# Nanobody replacements against the Pam3 plug protein gp18

The target is the cyanophage baseplate Pam3 plug gp18 domain-containing protein.

Target sequence: MQTIPLQAIPNQRFSVEIAGVDWIFTLKVANQTMFCDIERDGEVLITGIRLVANTPIIPYCYLKQGINLVFLTENDALPWYEEFTKTQSLVYWSNEDGSSANKGGD

Starting nanobody: QVQLQESGGGLVQAGGSLRLSCKASGILLSRRLTTWYRQAPGKERELVALIFSAGIRDTVDSVKGRFTISRDNVQNTVYLEMNNLKPEDTAVYYCNARREGTGRSYWGQGTQVTVSS

Predicted structure:
């Protein structure tokens, strides 16, 4: 599993190269709740998914071919941008062969 | 002091079964993301299976349908049940428990699994 660095700001859009493919994440706040859009290789996978604690972000039907992600939080606290540099982290893993535990993470 | 101890490895013939255990002390696995990794000689350590604190679990495609990850909260132990073992499953198997939030993790010492043809 590897950690994606986040900023402690309410809205952010950034790209990460995962397994040779560009992923674009858009994190945003609406009505005191955080949401995410996810693009992979120029294609939109998910728009407007509500962030929840300690639960894989990408639904199983999209997982057969790729990467999933999770917000790890203490005590199942909801993901909130002020905690992204403190107690909360975004991590990813692959269910495909060749995933490595040693690539820049735990 | 936090400790993870793997056990249940050994030598088995192809098609056989093993059950690995990861017993924790000093932390509760019911409140952690617990992951099994394996490392074959000359290869990088790779993900095999994981189980979240809420019980959601996943396995890599090469072991899907053959390996099952589970947790016993009373014993504070995570298991990897391995069936229909193949020579390519030969590796040292490691347990990892990730503390919620900051990503701090703990590793076990590993247990050897050897599958002969």
């Amino acid at each position: 599993m590897q950690t994606i660095p986040l900023q402690a700001i309410p809205n952010q859009r950034f790209s990460v190269e995962i397994a040779g493919v560009d992923w674009i994440f858009t994190l945003k706040v609406a009505n005191q709740t955080m949401f995410c859009d996810i693009e992979r290789d120029g294609e939109v996978l998910i728009t407007g998914i509500r962030l929840v604690a300690n639960t894989p972000i990408i639904p199983y039907c999209y997982l057969k071919q790729g990467i999933n992600l999770v917000f790890l939080t203490e005590n199942d606290a909801l993901p909130w941008y002020e905690e992204f540099t403190k107690t909360q982290s975004l991590v990813y893993w692959s269910n495909e062969d060749g995933s490595s535990a040693n690539k820049g993470g735990d | 002091q936090v400790q993870l101890q793997e056990s249940g490895g050994g030598l088995v013939q192809a098609g056989g079964s093993l059950r690995l255990s990861c017993k924790a002390s000093g932390i509760l696995l019911s409140r952690r993301l617990t992951t099994w990794y394996r490392q074959a000689p000359g290869k990088e350590r790779e993900l095999v299976a994981l189980i979240f604190s809420a019980g959601i679990r996943d396995t890599v495609d090469s072991v899907k349908g053959r390996f099952t990850i589970s947790r016993d909260n009373v014993q504070n132990t995570v298991y990897l049940e391995m069936n229909n073992l193949k020579p390519e499953d030969t590796a040292v198997y490691y347990c990892n428990a990730r503390r919620e939030g900051t990503g701090r993790s703990y590793w076990g010492q590993g247990t050897q699994v050897t599958v002969s043809s």

All structures and binding outcomes here come from computed models of the complex, and none is measured.

## Round 1: F52->R + S105->P

Replacing F52 in CDR2 and S105 in CDR3 (numbered sequentially along the chain) is predicted to be very damaging. In the parent sequence, F52 rests on target P56, V70 and W93, and S105 lies against target D106. The variant cannot be placed reliably. Arginine brings charge to a hydrophobic patch and proline restricts the backbone, so either could be responsible.

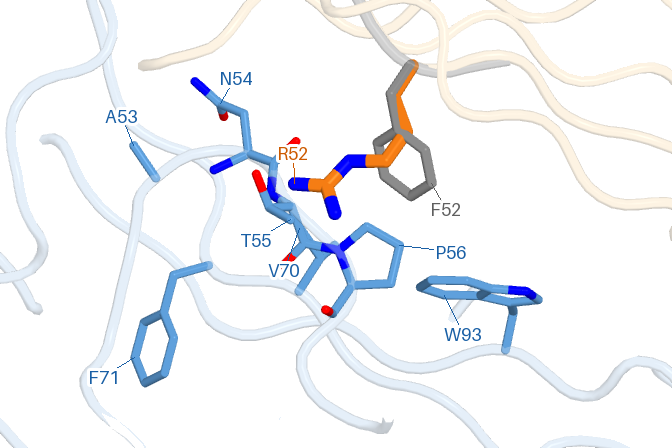
F52->R near target P56, V70 and W93, with the variant laid onto the parent pose, the old side chain gray, the new one orange and target residues blue. The close-ups each come from a single predicted structure, whose polar contacts are dashed; a bond that most other predictions lack is treated as absent in the text.

## Round 2: F52->Y + D58->E + R104->V

Computed binding goes down, and the binding position becomes uncertain. Tyrosine adds a hydroxyl at the hydrophobic patch, while glutamate lengthens the CDR2 side chain that hydrogen-bonds to target W93. Both seem likelier culprits than the loss of CDR3's R104, which only grazes target D106.

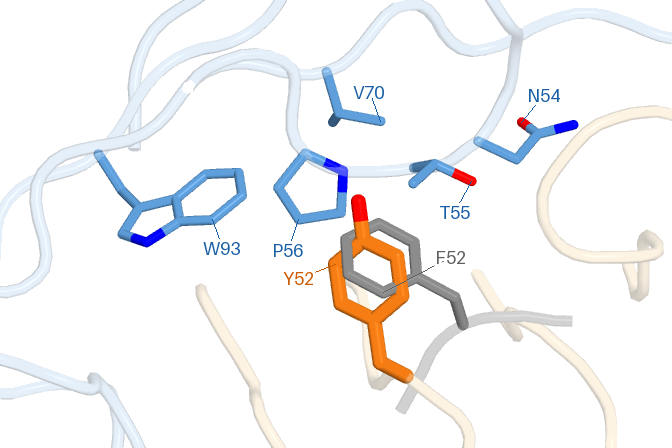
F52->Y with target P56, V70 and W93.

## Round 3: T59->Q + E100->F

This variant is more likely to bind, by the model, and becomes the parent sequence. In CDR3, E100 sits near the like-charged target D76, whereas F100 lies against target T73 and E74. Trading repulsion for packing may help, although binder G101 loses its backbone hydrogen bond to target L72. Position 59 in CDR2 just brushes target N95 before and after.

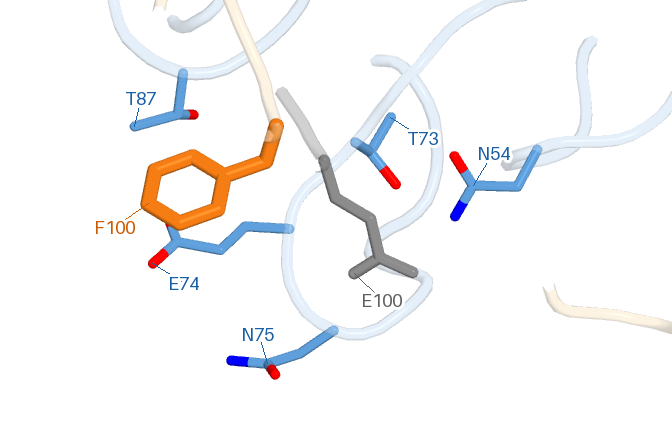
E100->F with target T73, E74 and N75.

## Round 4: L50->V + R98->V + G101->L

Computed binding falls sharply, leaving no dependable pose. In the parent, CDR2's L50 contacts target W93. CDR3's R98 hydrogen-bonds to target T3, leans on L72 and forms a salt bridge with D106, while G101 uses its backbone to bond to target T87 and S89. Valine cannot supply R98's polar interactions, and leucine may crowd the backbone contact, but the effects cannot be separated.

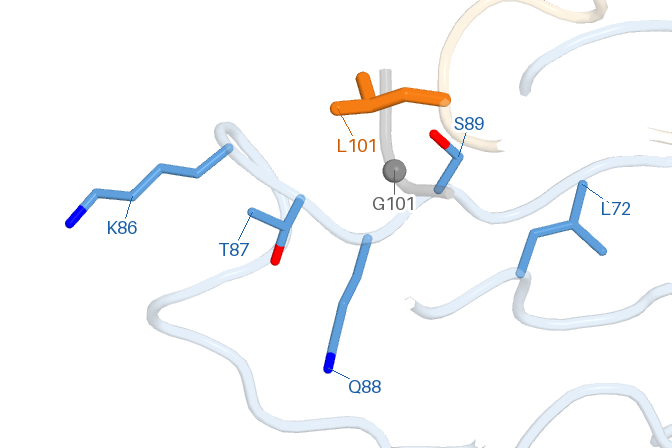
G101->L with target L72, T87 and S89.

## Round 5: F52->T + D58->S + R104->N

The model finds this variant far less likely to bind and gives it no trustworthy placement. Threonine is probably too small to cover the patch under F52, and serine may not reach target W93 and N95, the hydrogen-bond partners of D58 in this parent. R104 has little contact to lose.

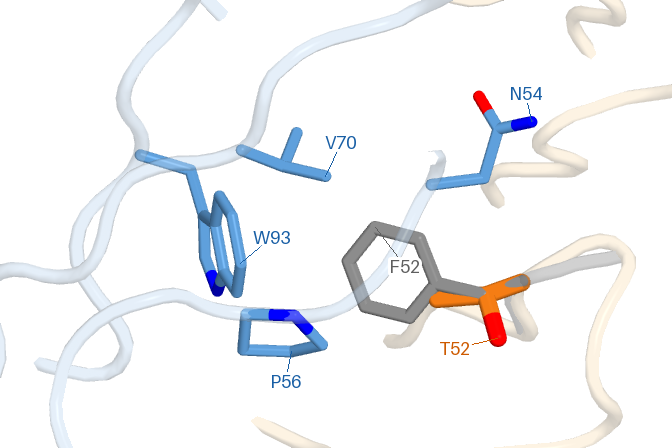
F52->T near target P56, V70 and W93, with the variant laid onto the parent pose.

## Round 6: L50->Q + F100->L

These replacements are predicted to be severely damaging. No reliable complex emerges, so only the old contacts offer clues. Glutamine puts a polar amide where L50 meets target W93, and leucine removes the ring lying on target T73 and E74. Since the starting design docks without that ring, position 50 is the stronger suspect.

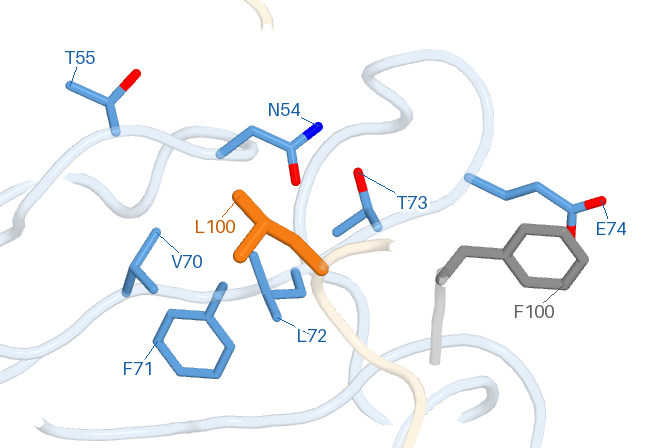
F100->L near target L72, T73 and E74, with the variant laid onto the parent pose.

## Round 7: L50->I + S105->K

With this pair, computed binding goes down. I50 keeps leucine's contact with target W93. K105 gives up serine's hydrogen bond to target D106, instead bonding to the backbone of target G105 and resting against G105 and D106. No salt bridge appears, despite the opposite charges.

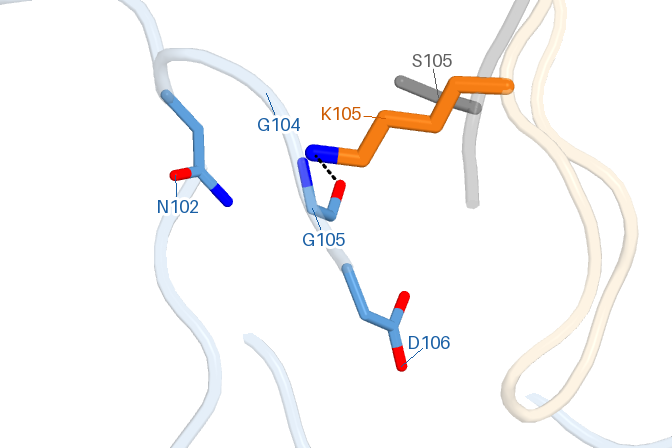
S105->K with target G105 and D106.

## Round 8: L50->I + G101->D

The combination is predicted to be tolerated, scoring about level with the parent sequence, which stays in place. I50 touches target M1 as well as W93. D101 loses glycine's backbone bonds and only skims target K86, T87 and S89. Elsewhere, binder D58 loses its bond to target N95, while binder R45 gains contact with target A101 and binder T102 with target S89, perhaps compensating. This hints that lysine accounts for the previous round's drop.

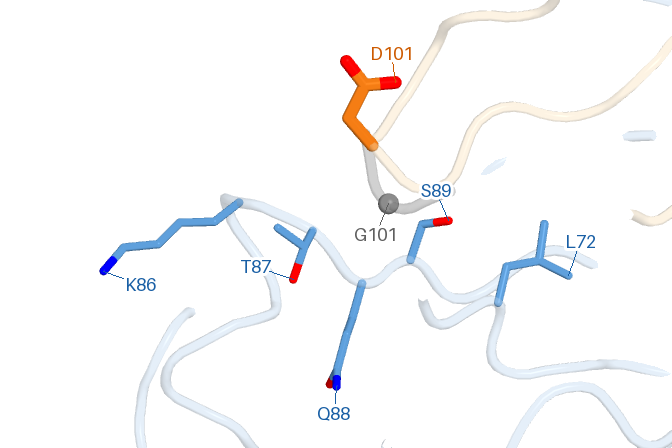
G101->D with target K86, T87 and S89.

## Round 9: I56->W + D58->I

By the model, this CDR2 pair makes the nanobody less likely to bind. W56 extends isoleucine's contact with target P56 to T55. I58 touches target W93 but cannot make aspartate's hydrogen bonds to W93 and N95. The pose shifts: framework V60 and D61 release target N95, and R98 gains contact with target V91 but loses its salt bridge. The added hydrophobic contact apparently fails to repay the lost polar ones.

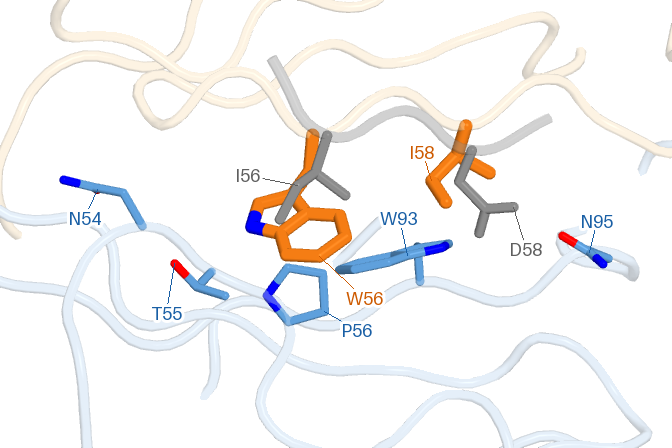
I56->W + D58->I with target T55, P56, W93 and N95.

## Round 10: F100->E + S105->T

Predicted binding weakens. E100 makes only glancing contact with target T73 and T87, where phenylalanine lay against T73 and E74. T105 has no lasting contact to replace serine's bond to target D106. The R98 salt bridge and the G101 bond to target S89 also disappear, and framework E46 ends up near the like-charged target D97.

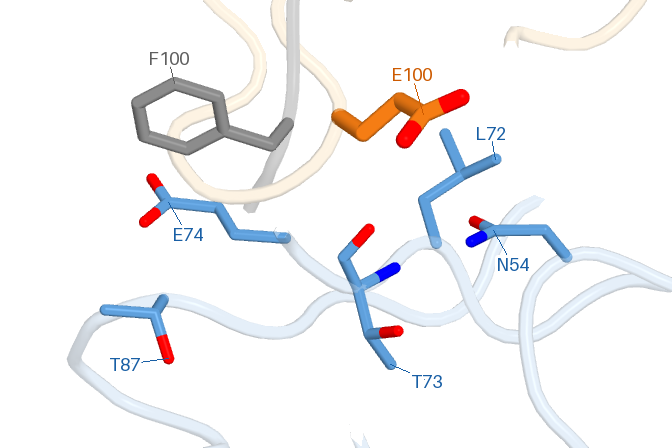
F100->E with target T73, E74 and T87.

## Round 11: L50->K + F52->Y

Computed binding goes down steeply, and the model cannot settle on a complex. L50 and F52 both lean on target W93 in the parent. Adding a charge and a hydroxyl there probably spoils a nonpolar contact, in keeping with the earlier polar replacements at these positions.

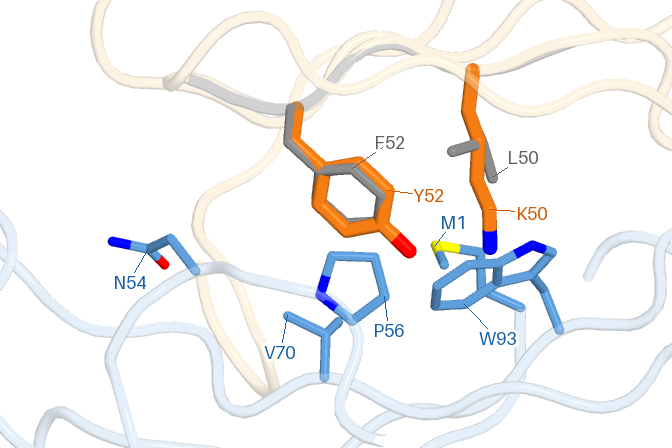
L50->K + F52->Y near target M1, V70 and W93, with the variant laid onto the parent pose.

## Round 12: L33->F + G101->E

This pair is predicted to be highly damaging, with no credible pose. L33 in CDR1 fits against target M1 and L72, where a ring may be too bulky. Glutamate could disturb G101's backbone bonds to target T87 and S89, although aspartate is tolerated there in round 8.

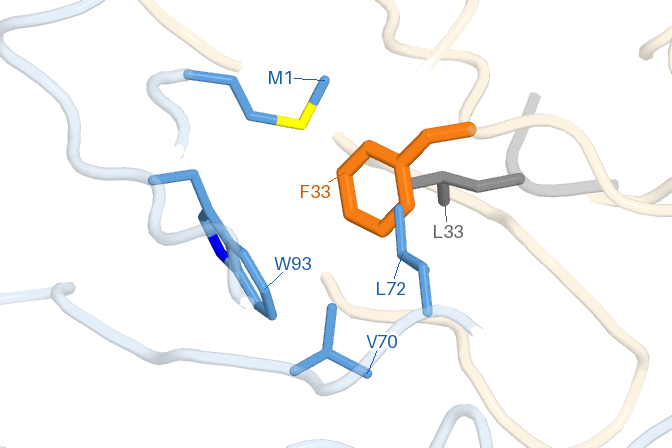
L33->F with target M1, V70 and L72.

## Round 13: F100->Y + G101->A

The nanobody becomes less likely to bind, by the model. Y100 keeps target T73 and E74, reaches N54 and L72, and bonds to S89 through its backbone. A101 rests on target T87 but loses glycine's backbone bonds. That loss may matter, yet round 8 absorbs a similar one, so the contacts do not fully explain the drop.

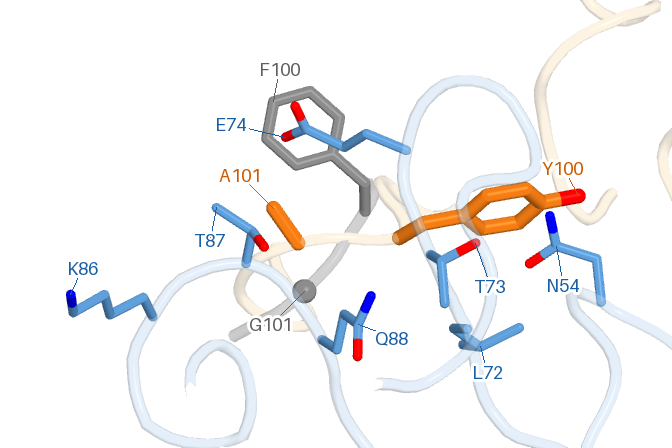
F100->Y + G101->A with target L72, T73, E74 and T87.

## Round 14: F52->W + R104->Y

Here computed binding goes down. W52 lies on target N54 and L72 instead of P56, V70 and W93, suggesting that the larger ring does not fit phenylalanine's site. Y104 loses arginine's faint contact with target D106. Binder Q59 gains a backbone bond to target N95, but framework Y37 loses its bond to the target M1 backbone, and G101 its bond to target S89.

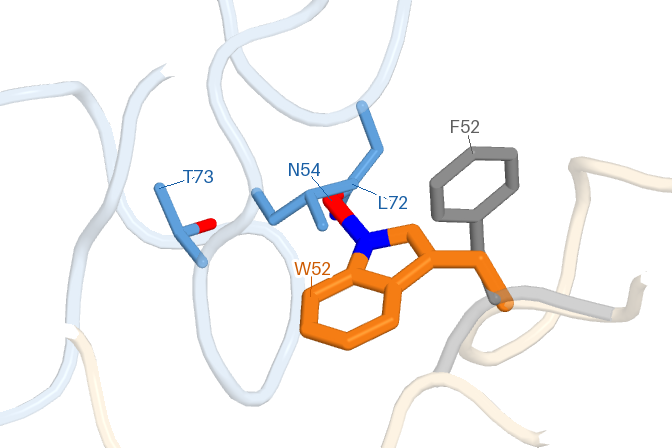
F52->W with target N54, L72 and T73, with the parent binder laid onto the new pose.

## Round 15: F52->W + Q59->S

The variant is much less likely to bind, by the model, and its placement is unreliable. Q59 hardly meets target N95, so suspicion again falls on the loss of F52's fit against target P56, V70 and W93. The contacts do not show why this pairing fares worse than the previous one.

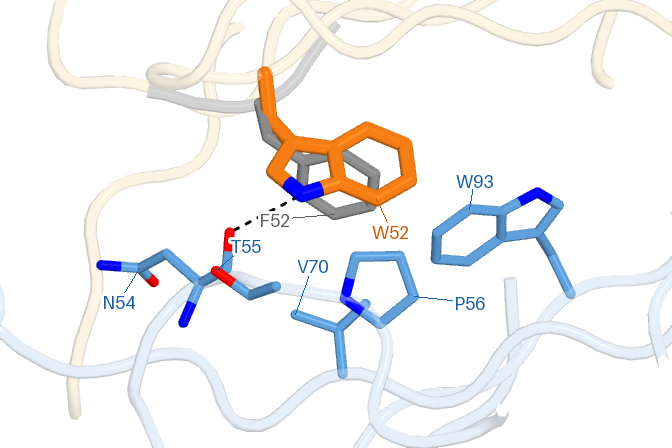
F52->W with target P56, V70 and W93.

## Round 16: I56->F + F100->E + S105->H

Computed binding goes up substantially, making this the new parent sequence. F56 keeps the contact with target P56, and H105 rests against target D106 in place of serine's hydrogen bond. E100 holds target T73 and E74, though it is again near D76.

The framework also engages the target's C-terminal tail differently: binder Y37 contacts target G104, and binder R45 and L47 form backbone-to-backbone bonds with target G104 and N102, respectively. These may outweigh the loss of L47's contact with target W93 and D58's bond to target N95. No single replacement can take the credit, and F100->E also features in the predicted decline of round 10.

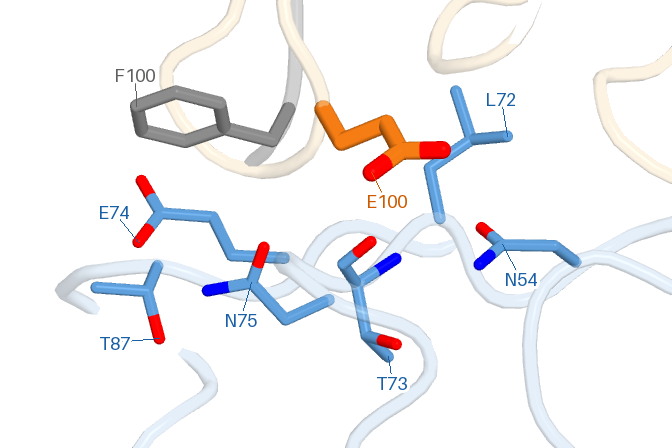
F100->E with target T73, E74 and N75.

## Round 17: F56->T + R104->G

This pair is predicted to be advantageous and is carried forward. T56 still touches target P56, so that contact needs no ring. Binder position 104 has no persistent target contact as arginine or glycine. Binder L47 regains target W93 and binder T102 bonds to the target K86 backbone, while H105 packs less against target D106. Glycine may let CDR3 settle differently, but its effect is not isolated.

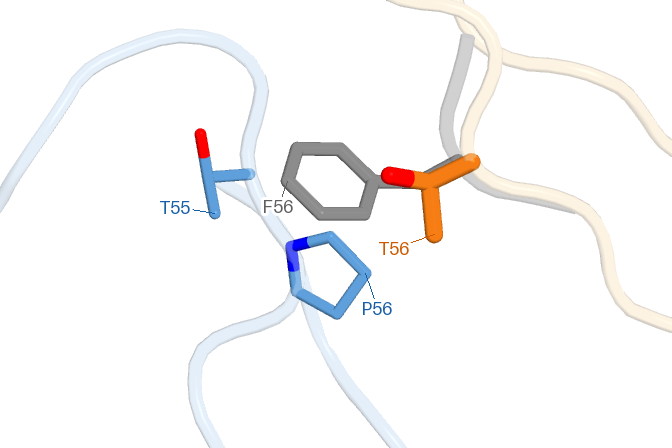
F56->T with target T55 and P56.

## The resulting design and what the target favors

The round 17 variant is the best overall, with a confidently modelled interface and computed binding far above the start. Its net changes are I56->T + T59->Q + R104->G + S105->H.

Final sequence: QVQLQESGGGLVQAGGSLRLSCKASGILLSRRLTTWYRQAPGKERELVALIFSAGTRDQVDSVKGRFTISRDNVQNTVYLEMNNLKPEDTAVYYCNARREGTGGHYWGQGTQVTVSS

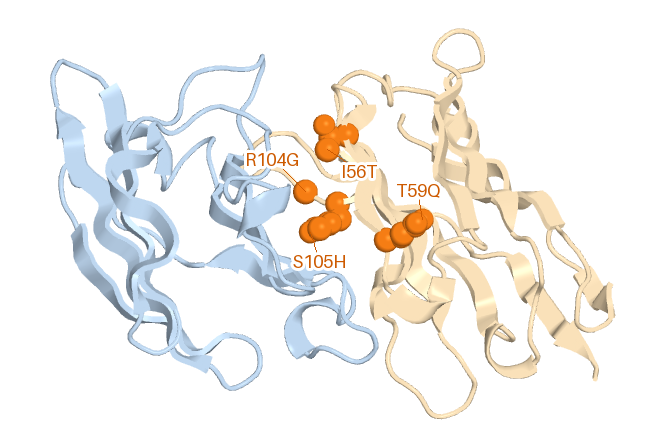
The final complex, with the target pale blue, the binder pale orange and side chains that differ from the start as orange spheres.

The predictions favor a closely fitted hydrophobic center: binder F52 on target P56, V70 and W93, L47 and L50 on target W93, and L33 on target M1 and L72. Every variant replacing F52 fares worse, even with another aromatic, though all carry other replacements too. Position 50 appears to accept isoleucine, but not polar or charged side chains.

Around that center, the models favor keeping binder D58 for its hydrogen bond to target W93, R98 for its salt bridge with target D106, and G101 for its backbone bond to target S89. Histidine at binder position 105 also hydrogen-bonds to D106 in the final model. The framework contributes too, with R45, L47 and D61 making backbone bonds to target G104, N102 and N95.

Binder positions 56, 100 and 104 look more permissive: 56 needs only modest bulk against target P56, 100 can meet target T73 and E74 as glutamate or phenylalanine, and 104 needs no side chain. The predictions argue against adding charge or bulk to the hydrophobic center, and against trading the surrounding polar anchors for nonpolar contact.